Engineer: The target is an Rrf2 family transcriptional regulator from Pseudomonadota, possibly just one domain of it. Its site is a helical stretch with an adjoining strand and loops.

The target sequence is: MLDIRFPTAMQMVLCIAKADSEGRRCTSKILADGLDANPSFVRKMMVPLTRDGIIVSTLGRCGTTRLGRPADQITLCDIYTSVIEDKPLMAGRPDVPALCVVSANACWYFKQLAKEAEQASLDVLARRTVADALREIMQRNEVHPDQRCAS

The starting minibinder, with three helices, is: NLLAEWLAAAQRMAEGARGNPEARRRARQVLALIIEYVEEEEEDEETARYYSARFRRLLRALQ

Folding the sequences together gives this model.
């Protein structure tokens, strides 16, 4: 089952960052329409992002959303950890009987391996800010204006 | 259950916000978003009423 929480939240924050740079503000409806995403799902993601200071929202009929801090001070890792709520990237097998030396130690070994893989993924995300990502996206759009997922 | 997890988190956030104006302001914004979500999106009226009342109590305590 695909978990789209991180890519959706990342796109939300990037859209907000772009609007901020252009002097425009976003509502949750504008974000959902621009993302072609369920408004309820967008609102659900706004909760952790606001909690963690990534975005700031005002409520009411004309409520808007802005970045909670400068785009070069928000890493993609900040967004990931905000909305994923730390479910493990890879789950181990529970209740495995200790029938042999492999079975007896497999849970421990898998947990160490999963932890290393997860940390490597988070390190990749931590090296990029929202400002970096927006810059790369805008540069690609200049070279490949057809906006295809792959070339 | 999402609402139960959010209630537990909101309770911790409200307690951690004591004596910190910026943390209190952020907690109020989060609670307002949650209340709006619950009242507009939760289909079961009894569940919505139950959780909305609890989130609103926390919000009042932060004022």
């Amino acid at each position: 089952m695909l978990d789209i929480r991180f890519p959706t939240a990342m796109q939300m924050v990037l859209c907000i960052a772009k609007a901020d740079s252009e002097g425009r503000r976003c509502t949750s409806k504008i974000l959902a329409d621009g993302l072609d995403a369920n408004p309820s799902f967008v609102r659900k993601m706004m909760v952790p992002l606001t909690r963690d200071g990534i975005i700031v929202s005002t409520l009411g009929r004309c409520g808007t959303t802005r970045l909670g801090r400068p785009a070069d001070q928000i890493t993609l890792c900040d967004i990931y950890t905000s909305v994923i709520e730390d479910k493990p990237l890879m789950a181990g097998r529970p209740d495995v009987p200790a029938l042999c030396v492999v079975s007896a130690n497999a849970c421990w070994y898998f947990k160490q391996l999963a932890k290393e893989a997860e940390q490597a993924s988070l390190d990749v995300l931590a090296r990029r800010t929202v400002a970096d990502a927006l810059r790369e996206i805008m540069q690609r759009n200049e070279v490949h204006p057809d906006q295809r997922c792959a070339s | 259950n999402l609402l139960a997890e959010w209630l537990a988190a909101a309770q911790r956030m409200a307690e951690g916000a004591r004596g910190n104006p910026e943390a209190r302001r952020r907690a109020r914004q989060v609670l307002a978003l949650i209340i709006e979500y619950v009242e507009e999106e939760e289909e079961d009226e009894e569940t919505a009423r139950y959780y909305s009342a609890r989130f609103r109590r926390l919000l009042r305590a932060l004022q």

Analyst: The site combines hydrophobic M46 and V47 with T50 and the positively charged R43, K44, R51 and R61. Every structure and outcome here is a computational prediction, not an assay result.

Engineer: The first mutant swaps binder L3 in helix 1 and A48 in helix 3, neither in steady contact with the target. What happens to affinity with L3Y+A48R?

Analyst: Predicted affinity rises sharply, and this becomes the baseline. Neither new residue makes steady target contact, so the contacts don't explain the gain, and neither swap can take the credit alone.

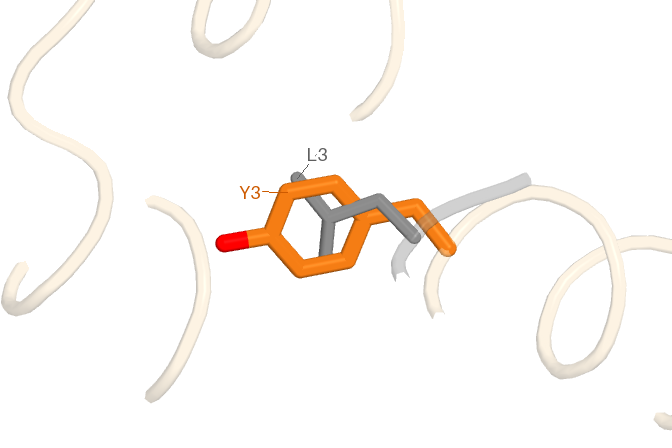
L3Y is shown with the old side chain gray and the new one orange; target residues, blue in other close-ups, are too distant to appear. Here and below, any dashes link polar atoms that lie close in one sampled model; a bond that most other predictions lack is treated as absent in the text.

Engineer: In helix 2, I34 rests against target V47, and E40 forms a salt bridge with target R43. Would I34N+E40V be a gain or a loss?

Analyst: A large predicted loss, so the baseline stays. No reliable bound pose emerges. Making a hydrophobic contact polar could be responsible, as could removing a charge pair.

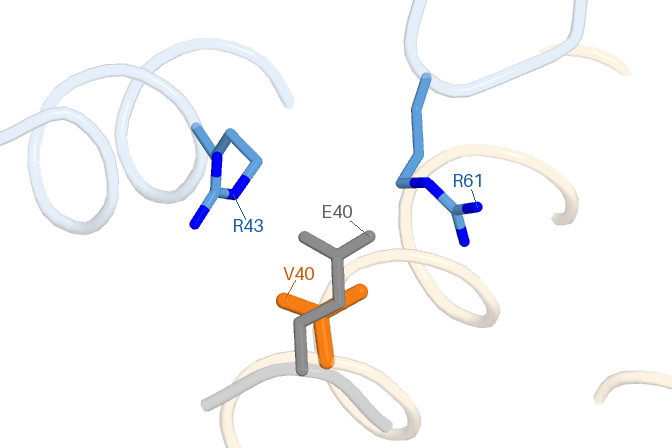
E40V is shown with target R43 and R61.

Engineer: W6 in helix 1 lies against target K44 and V47, while E36 in helix 2 has no steady partner. W6L+E36D: good idea or bad idea?

Analyst: Bad idea; modelled binding drops steeply, and the pair is discarded. The binder has no convincing placement. I suspect the loss of the large ring, but this mutant can't separate the swaps.

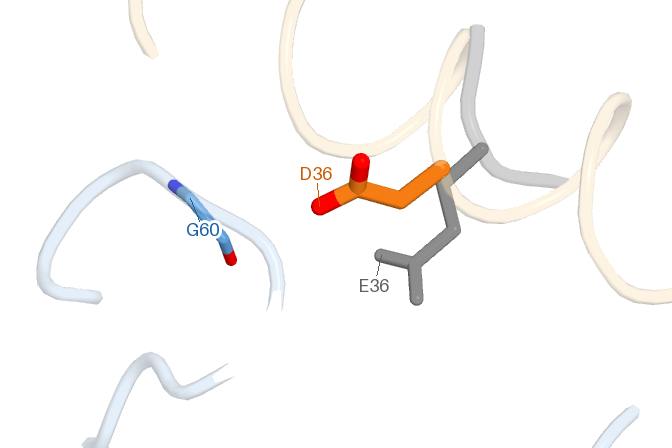
E36D is shown with target G60.

Engineer: In helix 2, V30 touches target T50 and R51, and I34 touches target V47. Is V30I+I34V favourable or unfavourable?

Analyst: Strongly unfavourable in the prediction, so neither is kept. The bound arrangement is uncertain. Both side chains stay hydrophobic, one growing and one shrinking, which suggests that shape matters here.

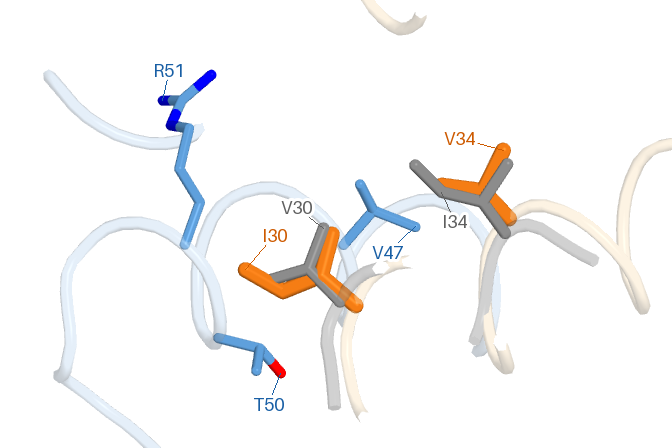
V30I+I34V is shown with target V47, T50 and R51.

Engineer: E41 in helix 2 touches and hydrogen-bonds to target S40, and forms a salt bridge with target R43. Would E41K make the binder better?

Analyst: Probably not; predicted binding is far worse, and E41 stays. There is no dependable pose. Lysine likely replaces attraction to target R43 with repulsion.

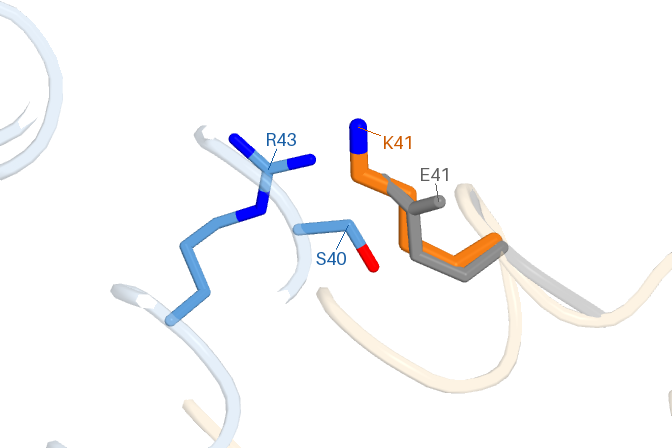
E41K is laid onto the earlier design's pose, beside target S40 and R43.

Engineer: R26 in helix 2 leans on target R51. What happens to affinity with R26H?

Analyst: Computed affinity holds about steady, and the baseline keeps R26. Histidine still touches target R51 and adds a hydrogen bond to its backbone. However, binder M13 loses contact with target R51, and binder L33 with target V47, so the changes may cancel.

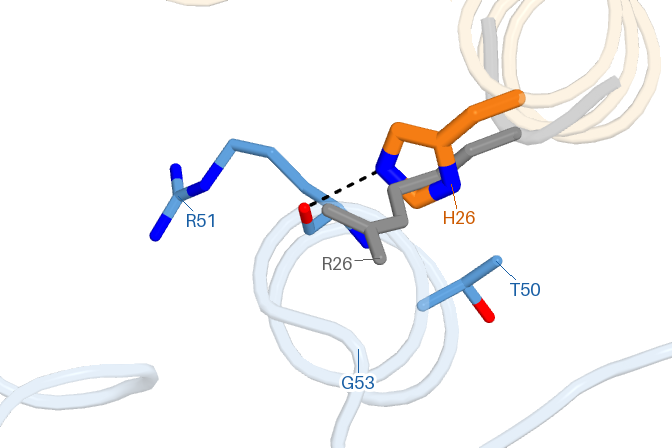
R26H is shown with target T50, R51 and G53.

Engineer: Back to W6, against target K44 and V47. Would W6L alone be a gain or a loss?

Analyst: A large predicted loss, so W6 stays. Again no trustworthy pose appears, and this swap is enough to account for the W6L+E36D result. Leucine probably can't cover the target's valine and the lysine's hydrocarbon stem as the broad ring does.

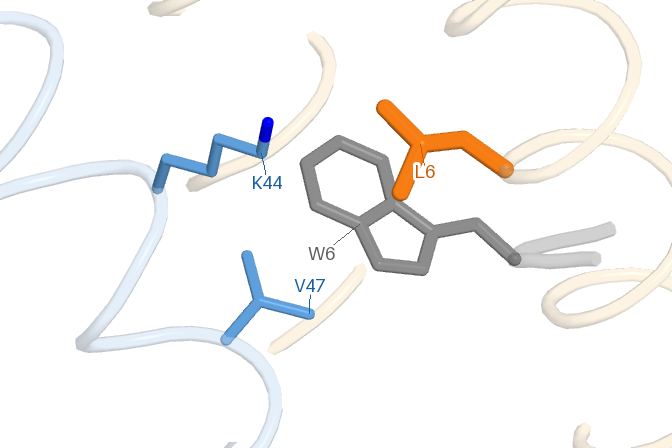
W6L is shown with target K44 and V47.

Engineer: And E36D alone, where the glutamate has no steady target contact: good idea or bad idea?

Analyst: Good idea; predicted affinity rises, and E36D joins the baseline. D36 forms a salt bridge with target R43. The charge is unchanged, so the shorter side chain presumably positions it better. Pairing it with W6L hides that benefit.

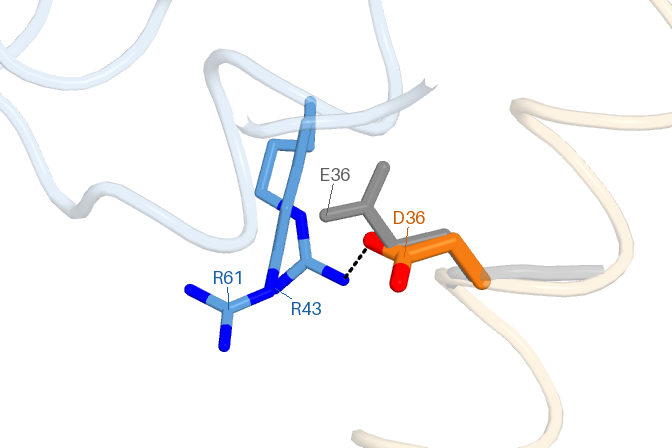
E36D is shown with target R43 and R61.

Engineer: A61 in helix 3 makes no lasting target contact. Is A61G favourable or unfavourable?

Analyst: Neither; it looks neutral in the prediction and isn't kept. Glycine makes no steady contact either, so the methyl group seems unimportant to the interface.

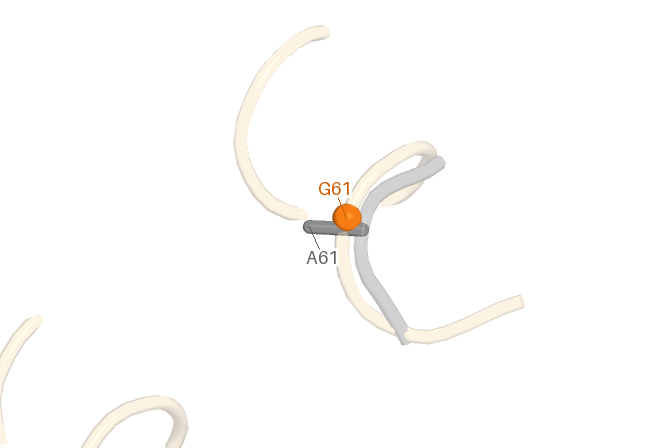
A61G is shown, with no target residue near enough to draw.

Engineer: L33 in helix 2 nestles among target M46, V47, T50 and S57. Would L33F make the binder better?

Analyst: Probably not; modelled binding is much worse, so L33 stays. Phenylalanine keeps target M46 and S57 but loses V47 and T50, although binder R26 now reaches that threonine. The rigid ring probably fits this patch less well than branched leucine.

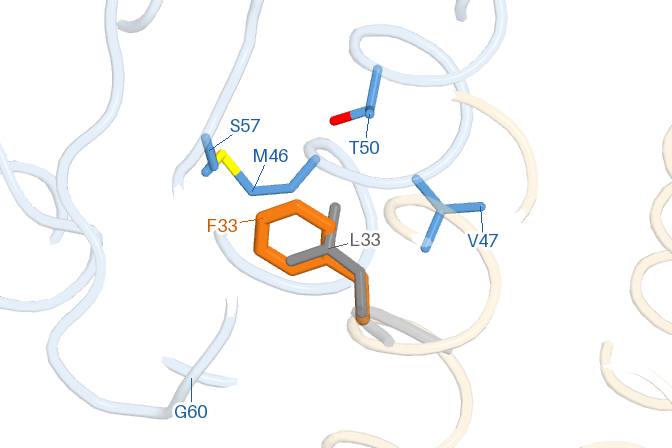
L33F is shown with target M46, V47, T50, S57 and G60.

Engineer: Neither R25 in helix 2 nor A61 steadily touches the target. What happens to affinity with R25E+A61G?

Analyst: Predicted affinity stays about level, and the baseline is unchanged. Neither replacement engages the target, which may be why even a charge reversal is tolerated.

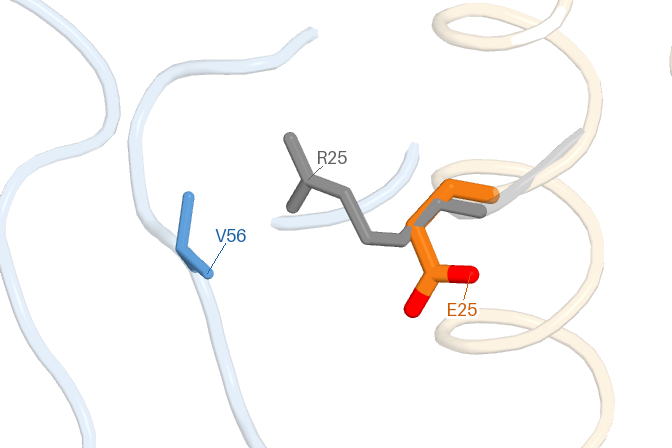
R25E is shown with target V56.

Engineer: V30 sits against target T50 and R51. Would V30I by itself be a gain or a loss?

Analyst: A large computed loss, so V30 stays. The binder can't be placed with confidence, which suggests there is little room for even one more carbon. This swap could account for the V30I+I34V result, leaving the effect of I34V unknown.

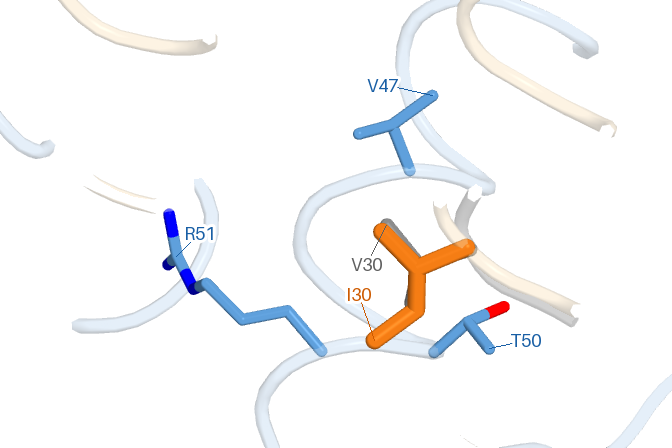
V30I is shown with target V47, T50 and R51.

Engineer: A23 and R25, both in helix 2, lack steady target contacts. A23G+R25E: good idea or bad idea?

Analyst: Neither, really. Expected binding barely moves, and the pair isn't adopted. The new residues also lack steady contacts, consistent with neither position carrying the interface.

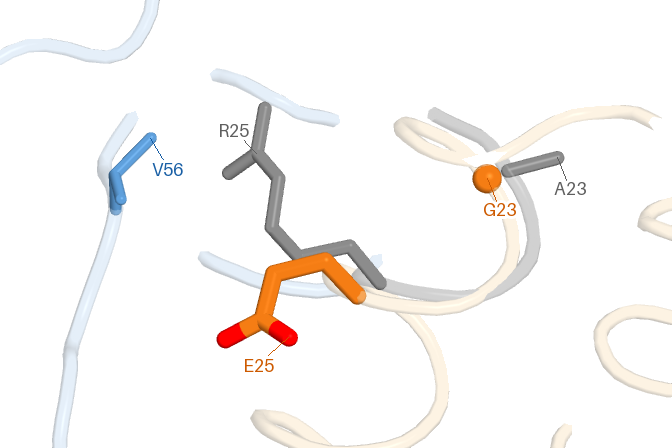
A23G+R25E is shown with target V56.

Engineer: A9 in helix 1 only grazes target R51, and R25 has no steady partner. Is A9T+R25E favourable or unfavourable?

Analyst: Favourable, by the prediction, and both enter the baseline. T9 now packs against target R51, while E25 still makes no steady contact. The larger threonine plausibly fills a gap. With R25E appearing in two neutral pairs, A9T is the likelier cause, though no mutant isolates it.

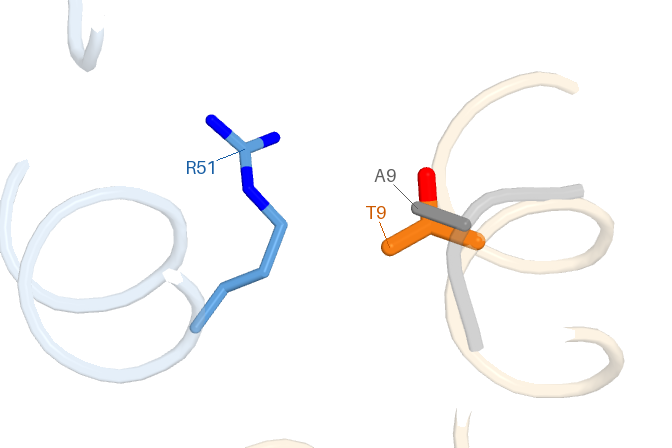
A9T is shown with target R51.

Engineer: V30 contacts target T50 and R51, and Y37, also in helix 2, lies along target S40 and K44. Would V30S+Y37D make the binder better?

Analyst: Probably not; it is predicted to be far worse, and the baseline stands. No credible pose remains. Both swaps remove packing surface, and an extra negative charge apparently can't compensate, even at this positive site. Either or both could be responsible.

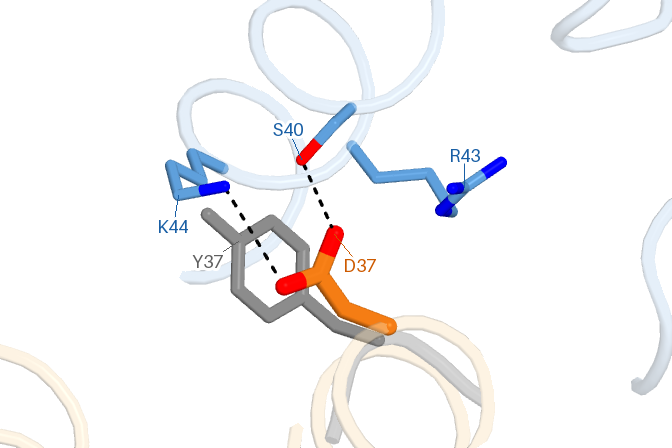
Y37D is shown with target S40, R43 and K44.

Engineer: R26 rests on target R51, and E40 now forms its salt bridge with target R61. What happens to affinity with R26Y+E40F?

Analyst: Predicted affinity falls sharply, and neither swap is kept. The pose is too uncertain to read contacts from. Losing the salt bridge or having to accommodate bulky rings might explain it.

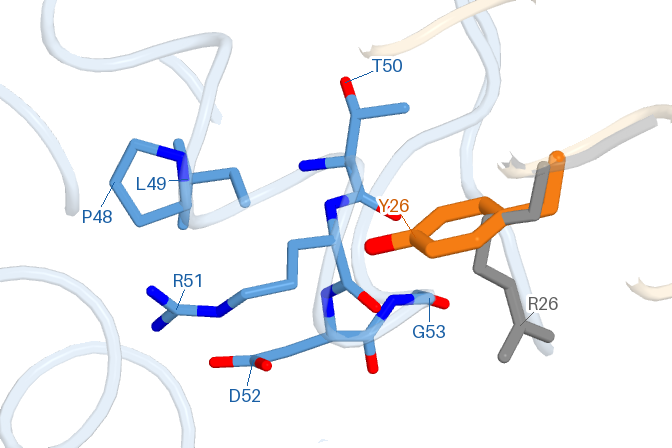
R26Y is laid onto the earlier design's pose, near target T50, R51, D52 and G53.

Engineer: Which design comes out best overall?

Analyst: The one carrying L3Y+A9T+R25E+E36D+A48R. Its predicted binding is far better than the starting design's, and its interface is modelled with confidence.

Its sequence is: NLYAEWLATAQRMAEGARGNPEARERARQVLALIIDYVEEEEEDEETRRYYSARFRRLLRALQ

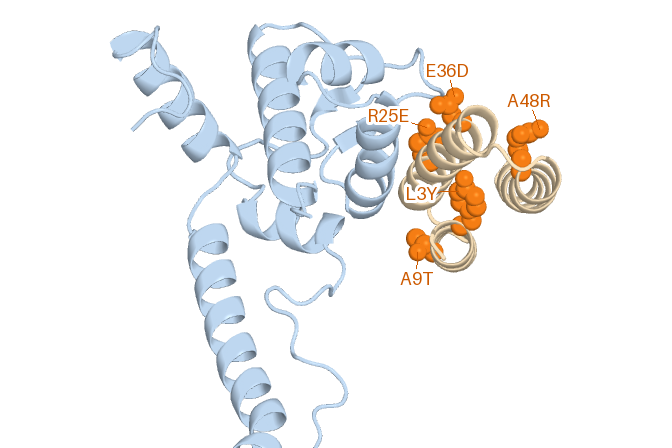
The final complex is shown with the target pale blue, the binder pale orange and the side chains that differ from the start as orange spheres.

Engineer: So what does this target want from a binder?

Analyst: The predictions favour a closely fitted hydrophobic patch with acidic residues beside it, mostly on helix 2. Binder V30, L33 and I34 together cover target M46, V47, T50 and R51, with valine preferred to isoleucine at 30 and leucine to phenylalanine at 33. Helix 1 supplies the broad ring of W6 over target K44 and V47, plus T9 and M13 against target R51. Binder Y37 covers target S40 and K44.

For charge, they favour a short aspartate at binder position 36 and a glutamate at 41, both paired with target R43, while binder E40 pairs with target R61. The case for binder T9, I34, Y37 and E40 is less direct, since those positions change only alongside others. L3Y+A48R is worth keeping, though its predicted benefit is unexplained.

The predictions argue against a positive charge at binder position 41, extra bulk at 30 or 33, and trading the ring at 6 for leucine. Even conservative swaps deserve checking one at a time, because a single carbon helps predicted binding when removed at 36 and badly hurts it when added at 30.